Client: An exposed phenylalanine on a target helix sits in the middle of this site, between other aromatics and a strand edge. The target is a polymerase nucleotidyl transferase domain-containing protein from Pseudomonadota: MKKSAADLLNAHLATISEACERFDVQTLGLFGSGATGSFEPGSSDLDFLVTFKPEAARRAFDNFFGLSERLEEILGRKVDLVTAQSIRNPYLRREVEQSLVPVYAANTTEVVG

The starting design is a 69-residue minibinder: MSEEERLRAELERLYREVMERIEEKKKTASEEEREELDQLRRQLIRLYEQKPSDKKAVSFYKWQLDILQ

The predicted pose of the binder on its target:
Amino acid sequence: MKKSAADLLNAHLATISEACERFDVQTLGLFGSGATGSFEPGSSDLDFLVTFKPEAARRAFDNFFGLSERLEEILGRKVDLVTAQSIRNPYLRREVEQSLVPVYAANTTEVVG
Amino acid sequence: MSEEERLRAELERLYREVMERIEEKKKTASEEEREELDQLRRQLIRLYEQKPSDKKAVSFYKWQLDILQ
Repeated sequence: MKKSAADLLNAHLATISEACERFDVQTLGLFGSGATGSFEPGSSDLDFLVTFKPEAARRAFDNFFGLSERLEEILGRKVDLVTAQSIRNPYLRREVEQSLVPVYAANTTEVVG
Repeated sequence: MSEEERLRAELERLYREVMERIEEKKKTASEEEREELDQLRRQLIRLYEQKPSDKKAVSFYKWQLDILQ
């Protein structure tokens, strides 16, 4: 039986969104094996691409590691965070963009205003 | 080379680069900016000492290098 990281995330979207708001996240996306549906529950870390709001830089350490810790609590597993600003390898950037599954965006969290 | 050894080597390179960038920025920094840079420096040193082969530490260092351009 295949398990999907998307199913795991969907069960916790409200709590993930609350964490993203708390830590000044602009966007959060899942990439890598979790995004492709090849997720193995006992062995796979979840890889997230994060973009922070500009004001997040004032408390960068707290926002980055606080988000990571909270996501691990919510999802019950190890997570890795990669900031979009830190990707310099064009091959890696292309792979991330091709597999990216959006999870949170500050401007699109509401359907009707 | 193992993934742990690769991450350790990469973090060491980033550490040298970010510390140089901070020192360069301090040459023209205001007193307030210098205090902020010193705080960042202390946080980065602590992170390096505590997690010398961690993927998140590498990602955080890369983010700070981008900010410090």

How do they meet?

Consultant: Mainly through binder helix 3, which lies against that phenylalanine, F64, and the target strand around L81. Helix 2 reaches target F61 and F65. All structures and outcomes here are computed predictions, not measurements.

Client: Each candidate edits the incumbent, the best binder so far. Take S59N in helix 3, where serine touches target F64 and hydrogen-bonds to the L81 backbone. Which binds more strongly?

Consultant: The candidate, by prediction, so it becomes the incumbent. Asparagine keeps the L81 bond, and its longer amide may meet the strand more comfortably. Binder K56 also shifts, leaving target F64 and trading its S68 hydrogen bond for packing.

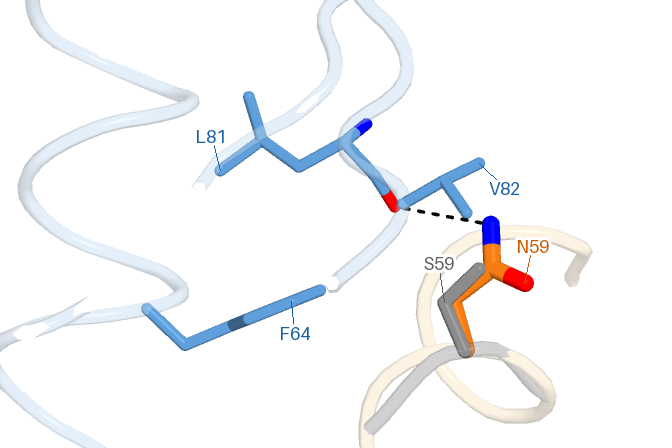
S59N beside target F64, L81 and V82, with the old side chain gray, the new one orange and target residues blue. Here and below, any dashes link polar atoms that lie close in one sampled model; only those that persist from model to model count as bonds in the text.

Client: Rate L40H for affinity. This helix 2 leucine has no steady target contact.

Consultant: Negative, the prediction says. Histidine grazes target F61, and binder Q43 and L44 settle against that ring too. Added contacts don't explain a loss; perhaps leucine better supports the binder's fold.

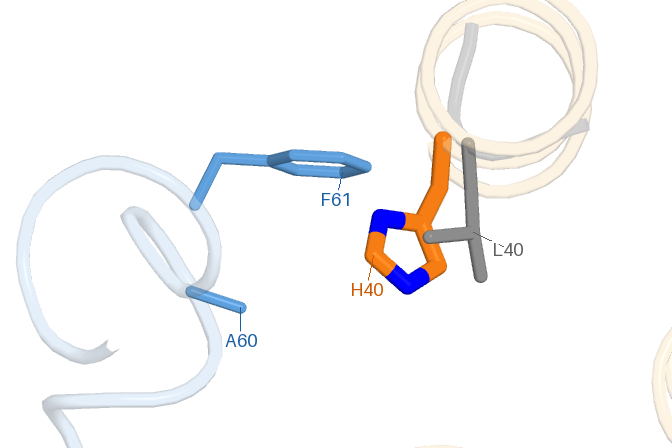
L40H near target A60 and F61.

Client: Is Q43H tighter or looser? The glutamine, also in helix 2, just brushes target F61.

Consultant: Looser, as modelled. Histidine brushes F61 just as lightly, so the contacts offer no explanation.

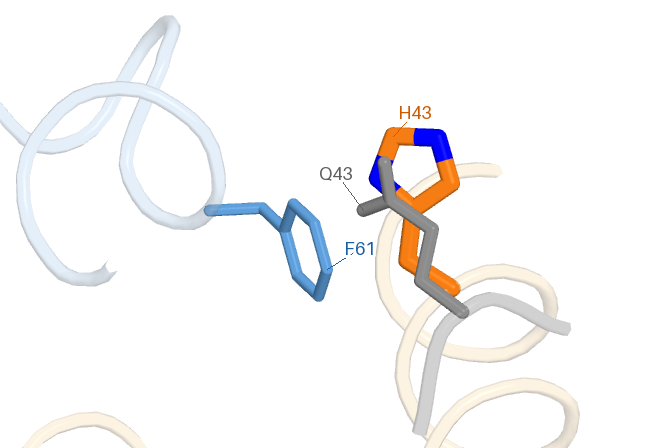
Q43H beside target F61.

Client: Rank K55S against the incumbent. The helix 3 lysine rests on target D80 and forms a salt bridge with it.

Consultant: The incumbent is predicted to bind more strongly. Serine hydrogen-bonds to D80, but a short neutral group probably cannot replace the charge pairing.

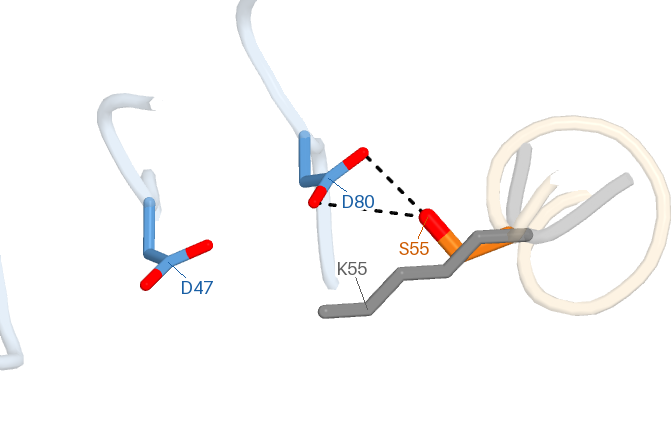
K55S with target D47 and D80.

Client: How does N59S+W63F rate? Asparagine bonds to the target's L81 backbone, and the helix 3 tryptophan nestles among target F52, A60, F64 and T83.

Consultant: Strongly negative for predicted affinity. Serine keeps the backbone bond, phenylalanine loses target A60, and binder E36 gains a salt bridge to target R58. Undoing S59N presumably costs something, and the smaller ring may fit less well, but the shares are unclear.

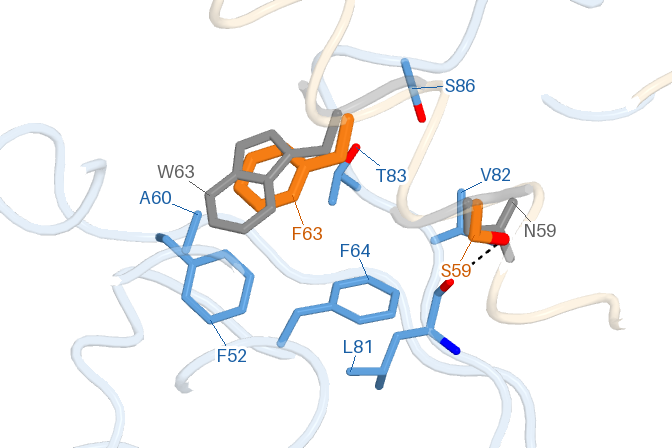
N59S+W63F with target F52, A60, F64, L81 and T83.

Client: Does Q43D tighten or loosen binding, given that glutamine's glancing contact with target F61?

Consultant: Neither; predicted affinity about matches the incumbent's, which stays. Aspartate sits against F61 and binder E36 pairs with target R58, without evident benefit.

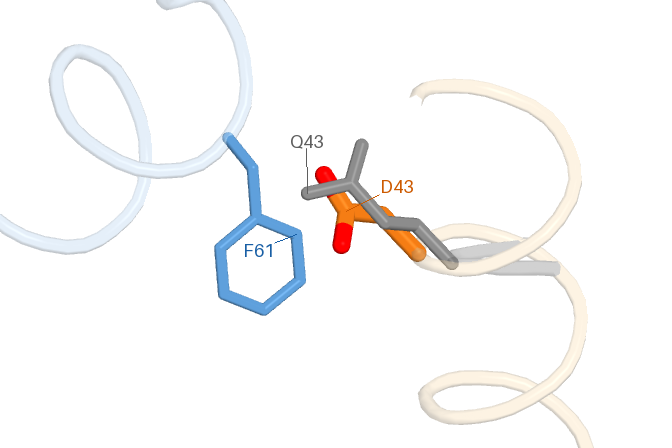
Q43D beside target F61.

Client: In helix 3, K56 touches target S68, forms a salt bridge with E72 and hydrogen-bonds to the V79 backbone. Which is stronger, K56H or the incumbent?

Consultant: The incumbent, by a wide predicted margin. Histidine lies against target F65, S68 and V79 but makes neither polar link, probably because it is shorter and mostly uncharged.

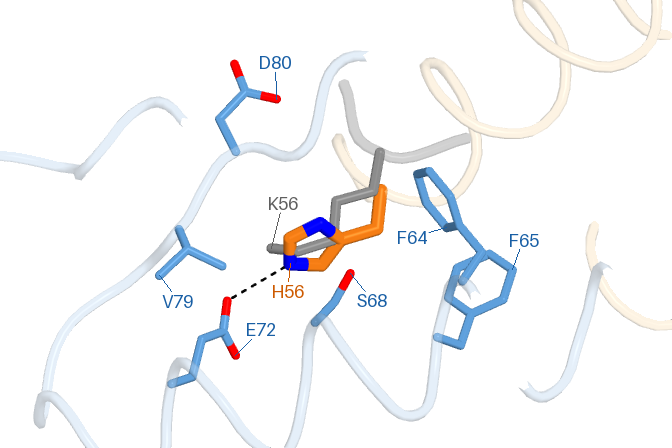
K56H among target F65, S68, E72 and V79.

Client: What's your rating for F60I? This helix 3 ring sits among target A60, F61, F64 and F65.

Consultant: Very negative, with no reliable binding pose predicted. Isoleucine is hydrophobic too, but likely cannot match a flat ring's fit in this aromatic cluster.

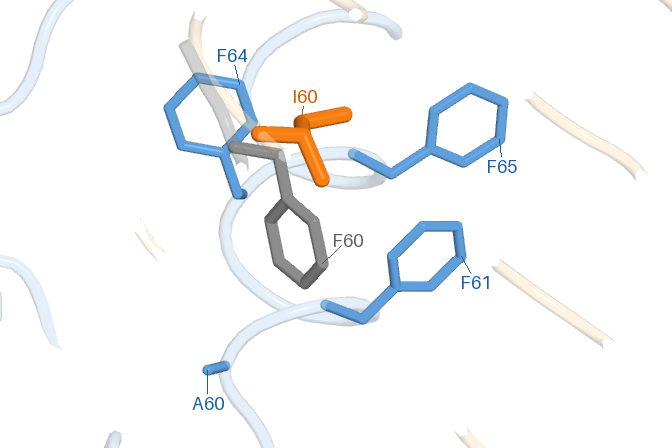
F60I with target A60, F61, F64 and F65.

Client: Tighter or looser with K56T, replacing the lysine that links target E72 and V79?

Consultant: Much looser, in the prediction. Threonine touches target F64 and F65, but both polar links vanish. Hydrophobic contact seems a poor substitute here.

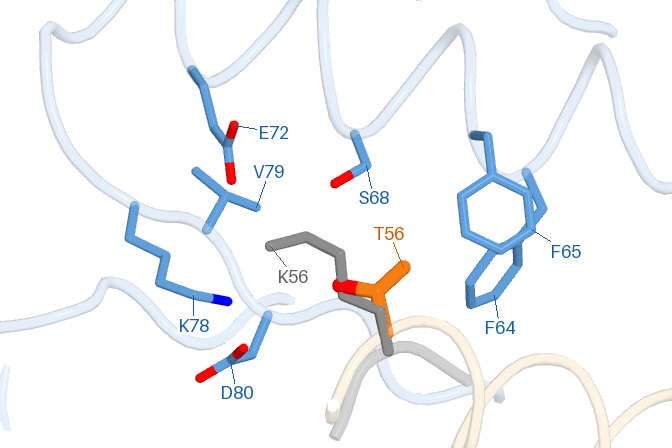
K56T with target F64, F65, E72 and V79.

Client: Rank N59L+W63A. It replaces the asparagine bonded to target L81 and the tryptophan among F52, A60, F64 and T83.

Consultant: The incumbent is expected to hold more strongly. Leucine touches target D80 without the backbone bond, alanine keeps only T83, and binder D66 gains a bond to the target's S86 backbone. Either loss could matter. The contacts don't explain why this pair suffers less than N59S+W63F.

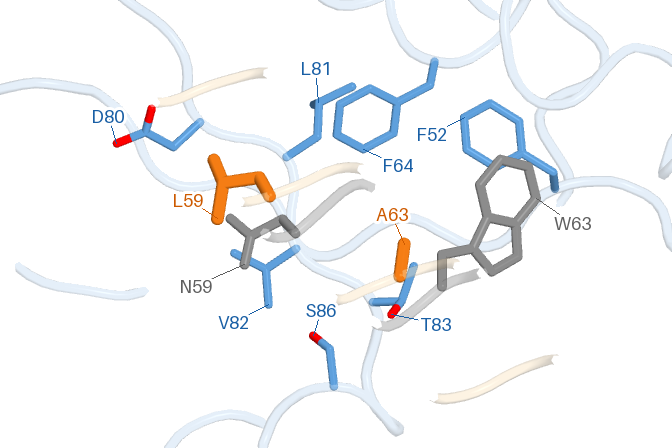
N59L+W63A with target F52, F64, D80, L81 and T83.

Client: Positive, negative or null for K56R, again at the lysine linking target E72 and V79?

Consultant: Negative as computed, though milder than histidine or threonine. Arginine touches target F65 and S68 and keeps the E72 salt bridge, but loses the V79 bond. Charge apparently helps, while lysine's compact tip serves both partners.

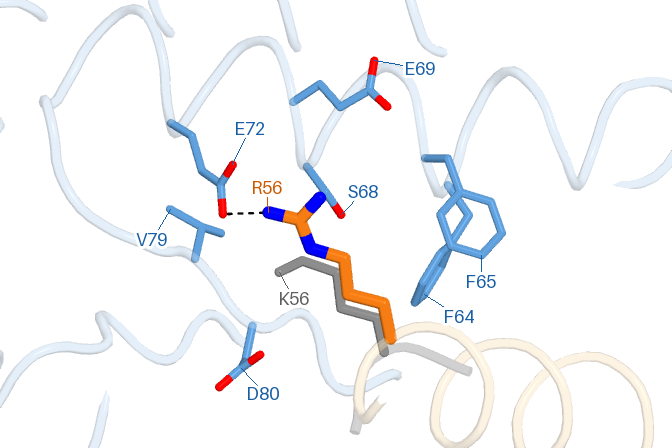
K56R with target F65, S68, E72 and V79.

Client: Is Q39E+D66A a tighter or looser binder? Q39 in helix 2 has no stable target contact, and D66 in helix 3 leans on target Q85.

Consultant: Tighter, by prediction, and both edits enter the incumbent. Glutamate makes no steady contact either, and alanine still touches Q85. Alanine favors helices and avoids placing a charge against the target, which may help, but neither edit can be credited alone.

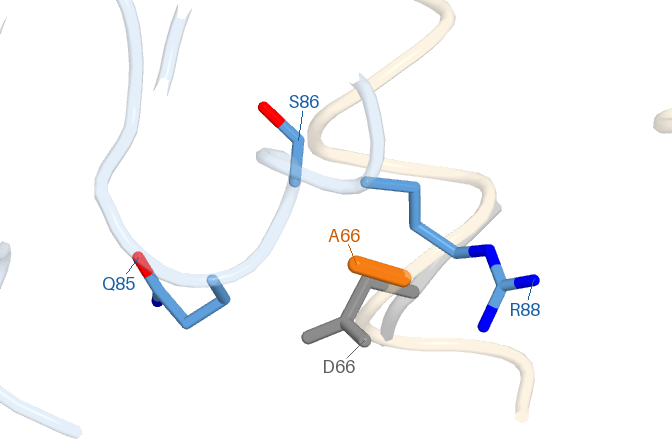
The D66A edit with target Q85, S86 and R88.

Client: Which ranks higher, F60V or the incumbent, with its ring among target A60, F61, F64 and F65?

Consultant: The incumbent is predicted to be far stronger. As with isoleucine, no dependable pose emerges; valine presumably fills too little of the cluster.

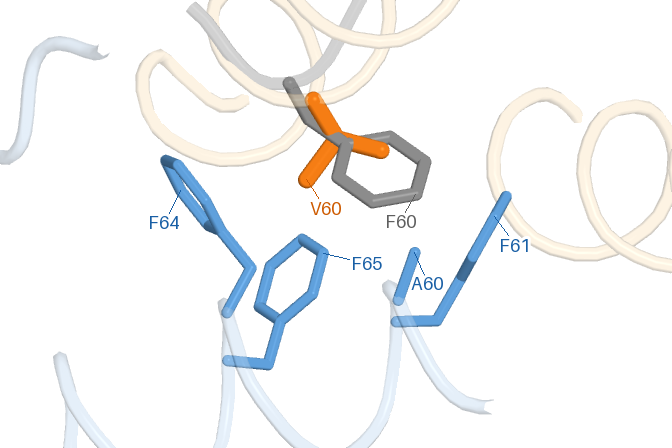
F60V with target A60, F61, F64 and F65.

Client: Rate L40H+I67L. L40 has no consistent target contact, and I67 in helix 3 skims target A57.

Consultant: Most likely negative for predicted affinity. The contacts at both positions are unchanged. L40H was unfavorable before, so I67L need not be responsible.

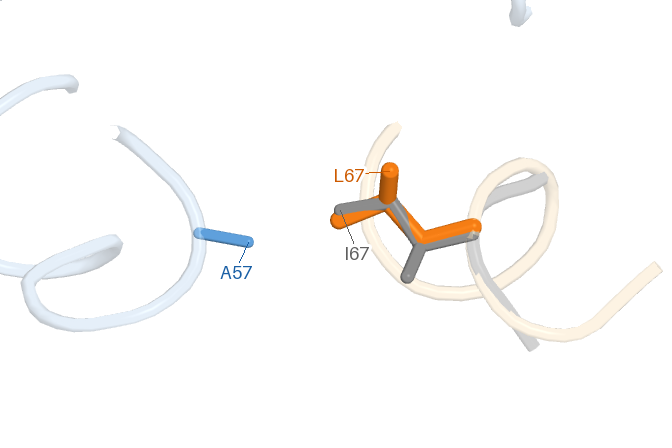
The I67L edit near target A57.

Client: And L40H alone on this incumbent, where leucine still stands clear of the target: tighter or looser?

Consultant: Much looser, as modelled. Histidine only grazes target F61, which doesn't account for the drop. An effect within the binder remains plausible.

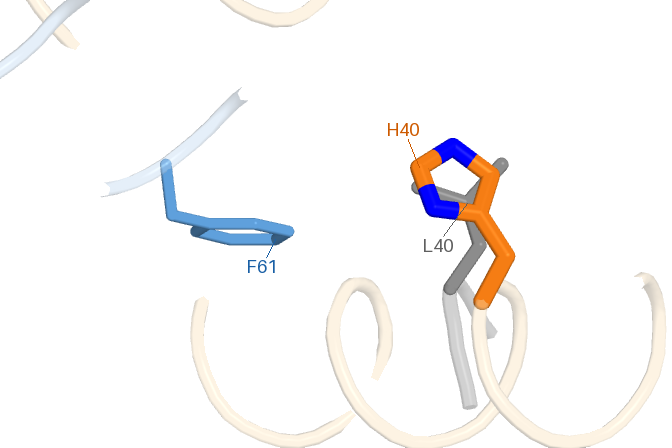
L40H near target F61.

Client: Rank Q43D+A66E. The glutamine brushes target F61, and the alanine touches Q85.

Consultant: The prediction favors the incumbent. Aspartate rests on F61 and glutamate on Q85. Q43D was neutral on the earlier incumbent, so suspicion falls on returning an acid to position 66, though that isn't isolated.

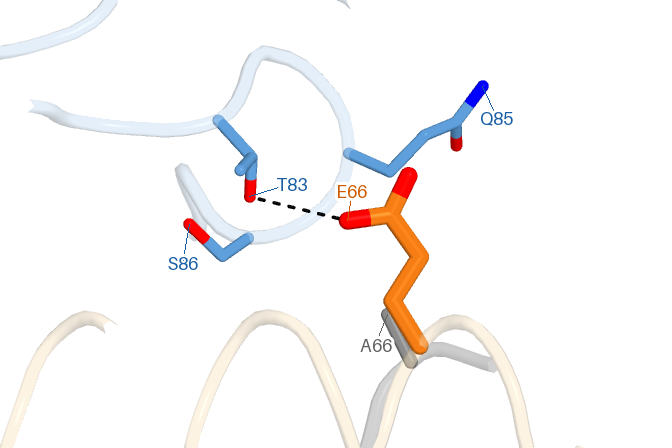
The A66E edit with target T83, Q85 and S86.

Client: How would you rate K56E+F60G? It replaces the lysine linking target E72 and V79, and the ring in the target's aromatic cluster.

Consultant: Severely negative by prediction, with no trustworthy pose. Glutamate could repel E72, while glycine removes the ring and may weaken the helix. Either might suffice.

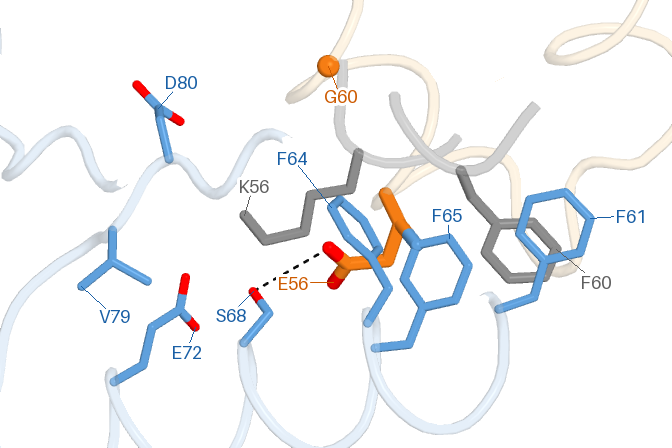
K56E+F60G with target F61, F64, F65, E72 and V79.

Client: Tighter or looser for L68I? This leucine ends helix 3, without lasting target contact.

Consultant: Neither; computed affinity is about equal, so the incumbent stays. Isoleucine also stays clear of the target, likely making the swap immaterial.

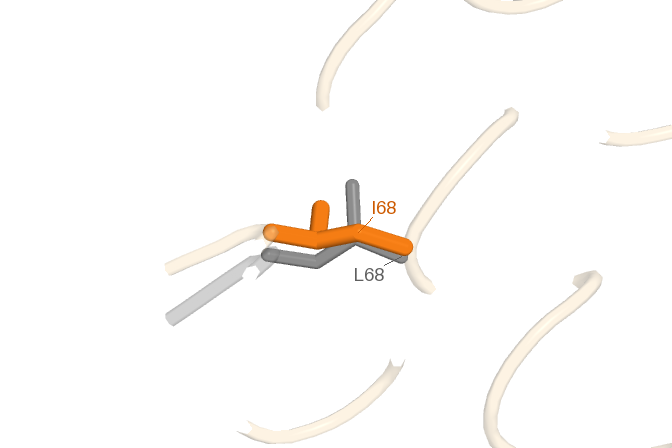
L68I, with no target residue close enough to draw.

Client: Which design is best overall?

Consultant: The one carrying Q39E+S59N+D66A, predicted to bind far better than the start, with a confidently modelled interface: MSEEERLRAELERLYREVMERIEEKKKTASEEEREELDELRRQLIRLYEQKPSDKKAVNFYKWQLAILQ

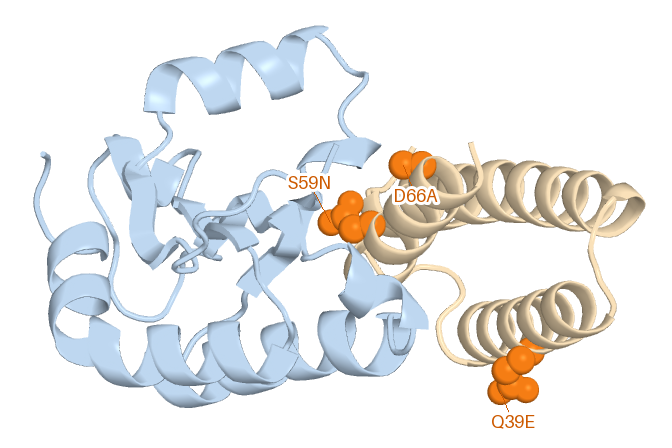
The final complex, target pale blue and binder pale orange, with side chains that differ from the start as orange spheres.

Client: So what does this target want?

Consultant: The predictions favor a helix presenting aromatics alongside precisely placed polar groups. Binder F60 fills the cluster of target F61, F64 and F65, with binder L47 also on F65. Binder W63 spans target F52, A60, F64 and T83, though it was only changed together with position 59.

On the polar side, they favor lysine at binder 55 for target D80, lysine at 56 for target E72 and the V79 backbone, and asparagine at 59 for the L81 backbone. Alanine at 66, paired with glutamate at 39, is preferred more tentatively. They disfavor small or branched aliphatic residues at 60, replacing either lysine, histidine at 40 or 43, and possibly an acid at 66.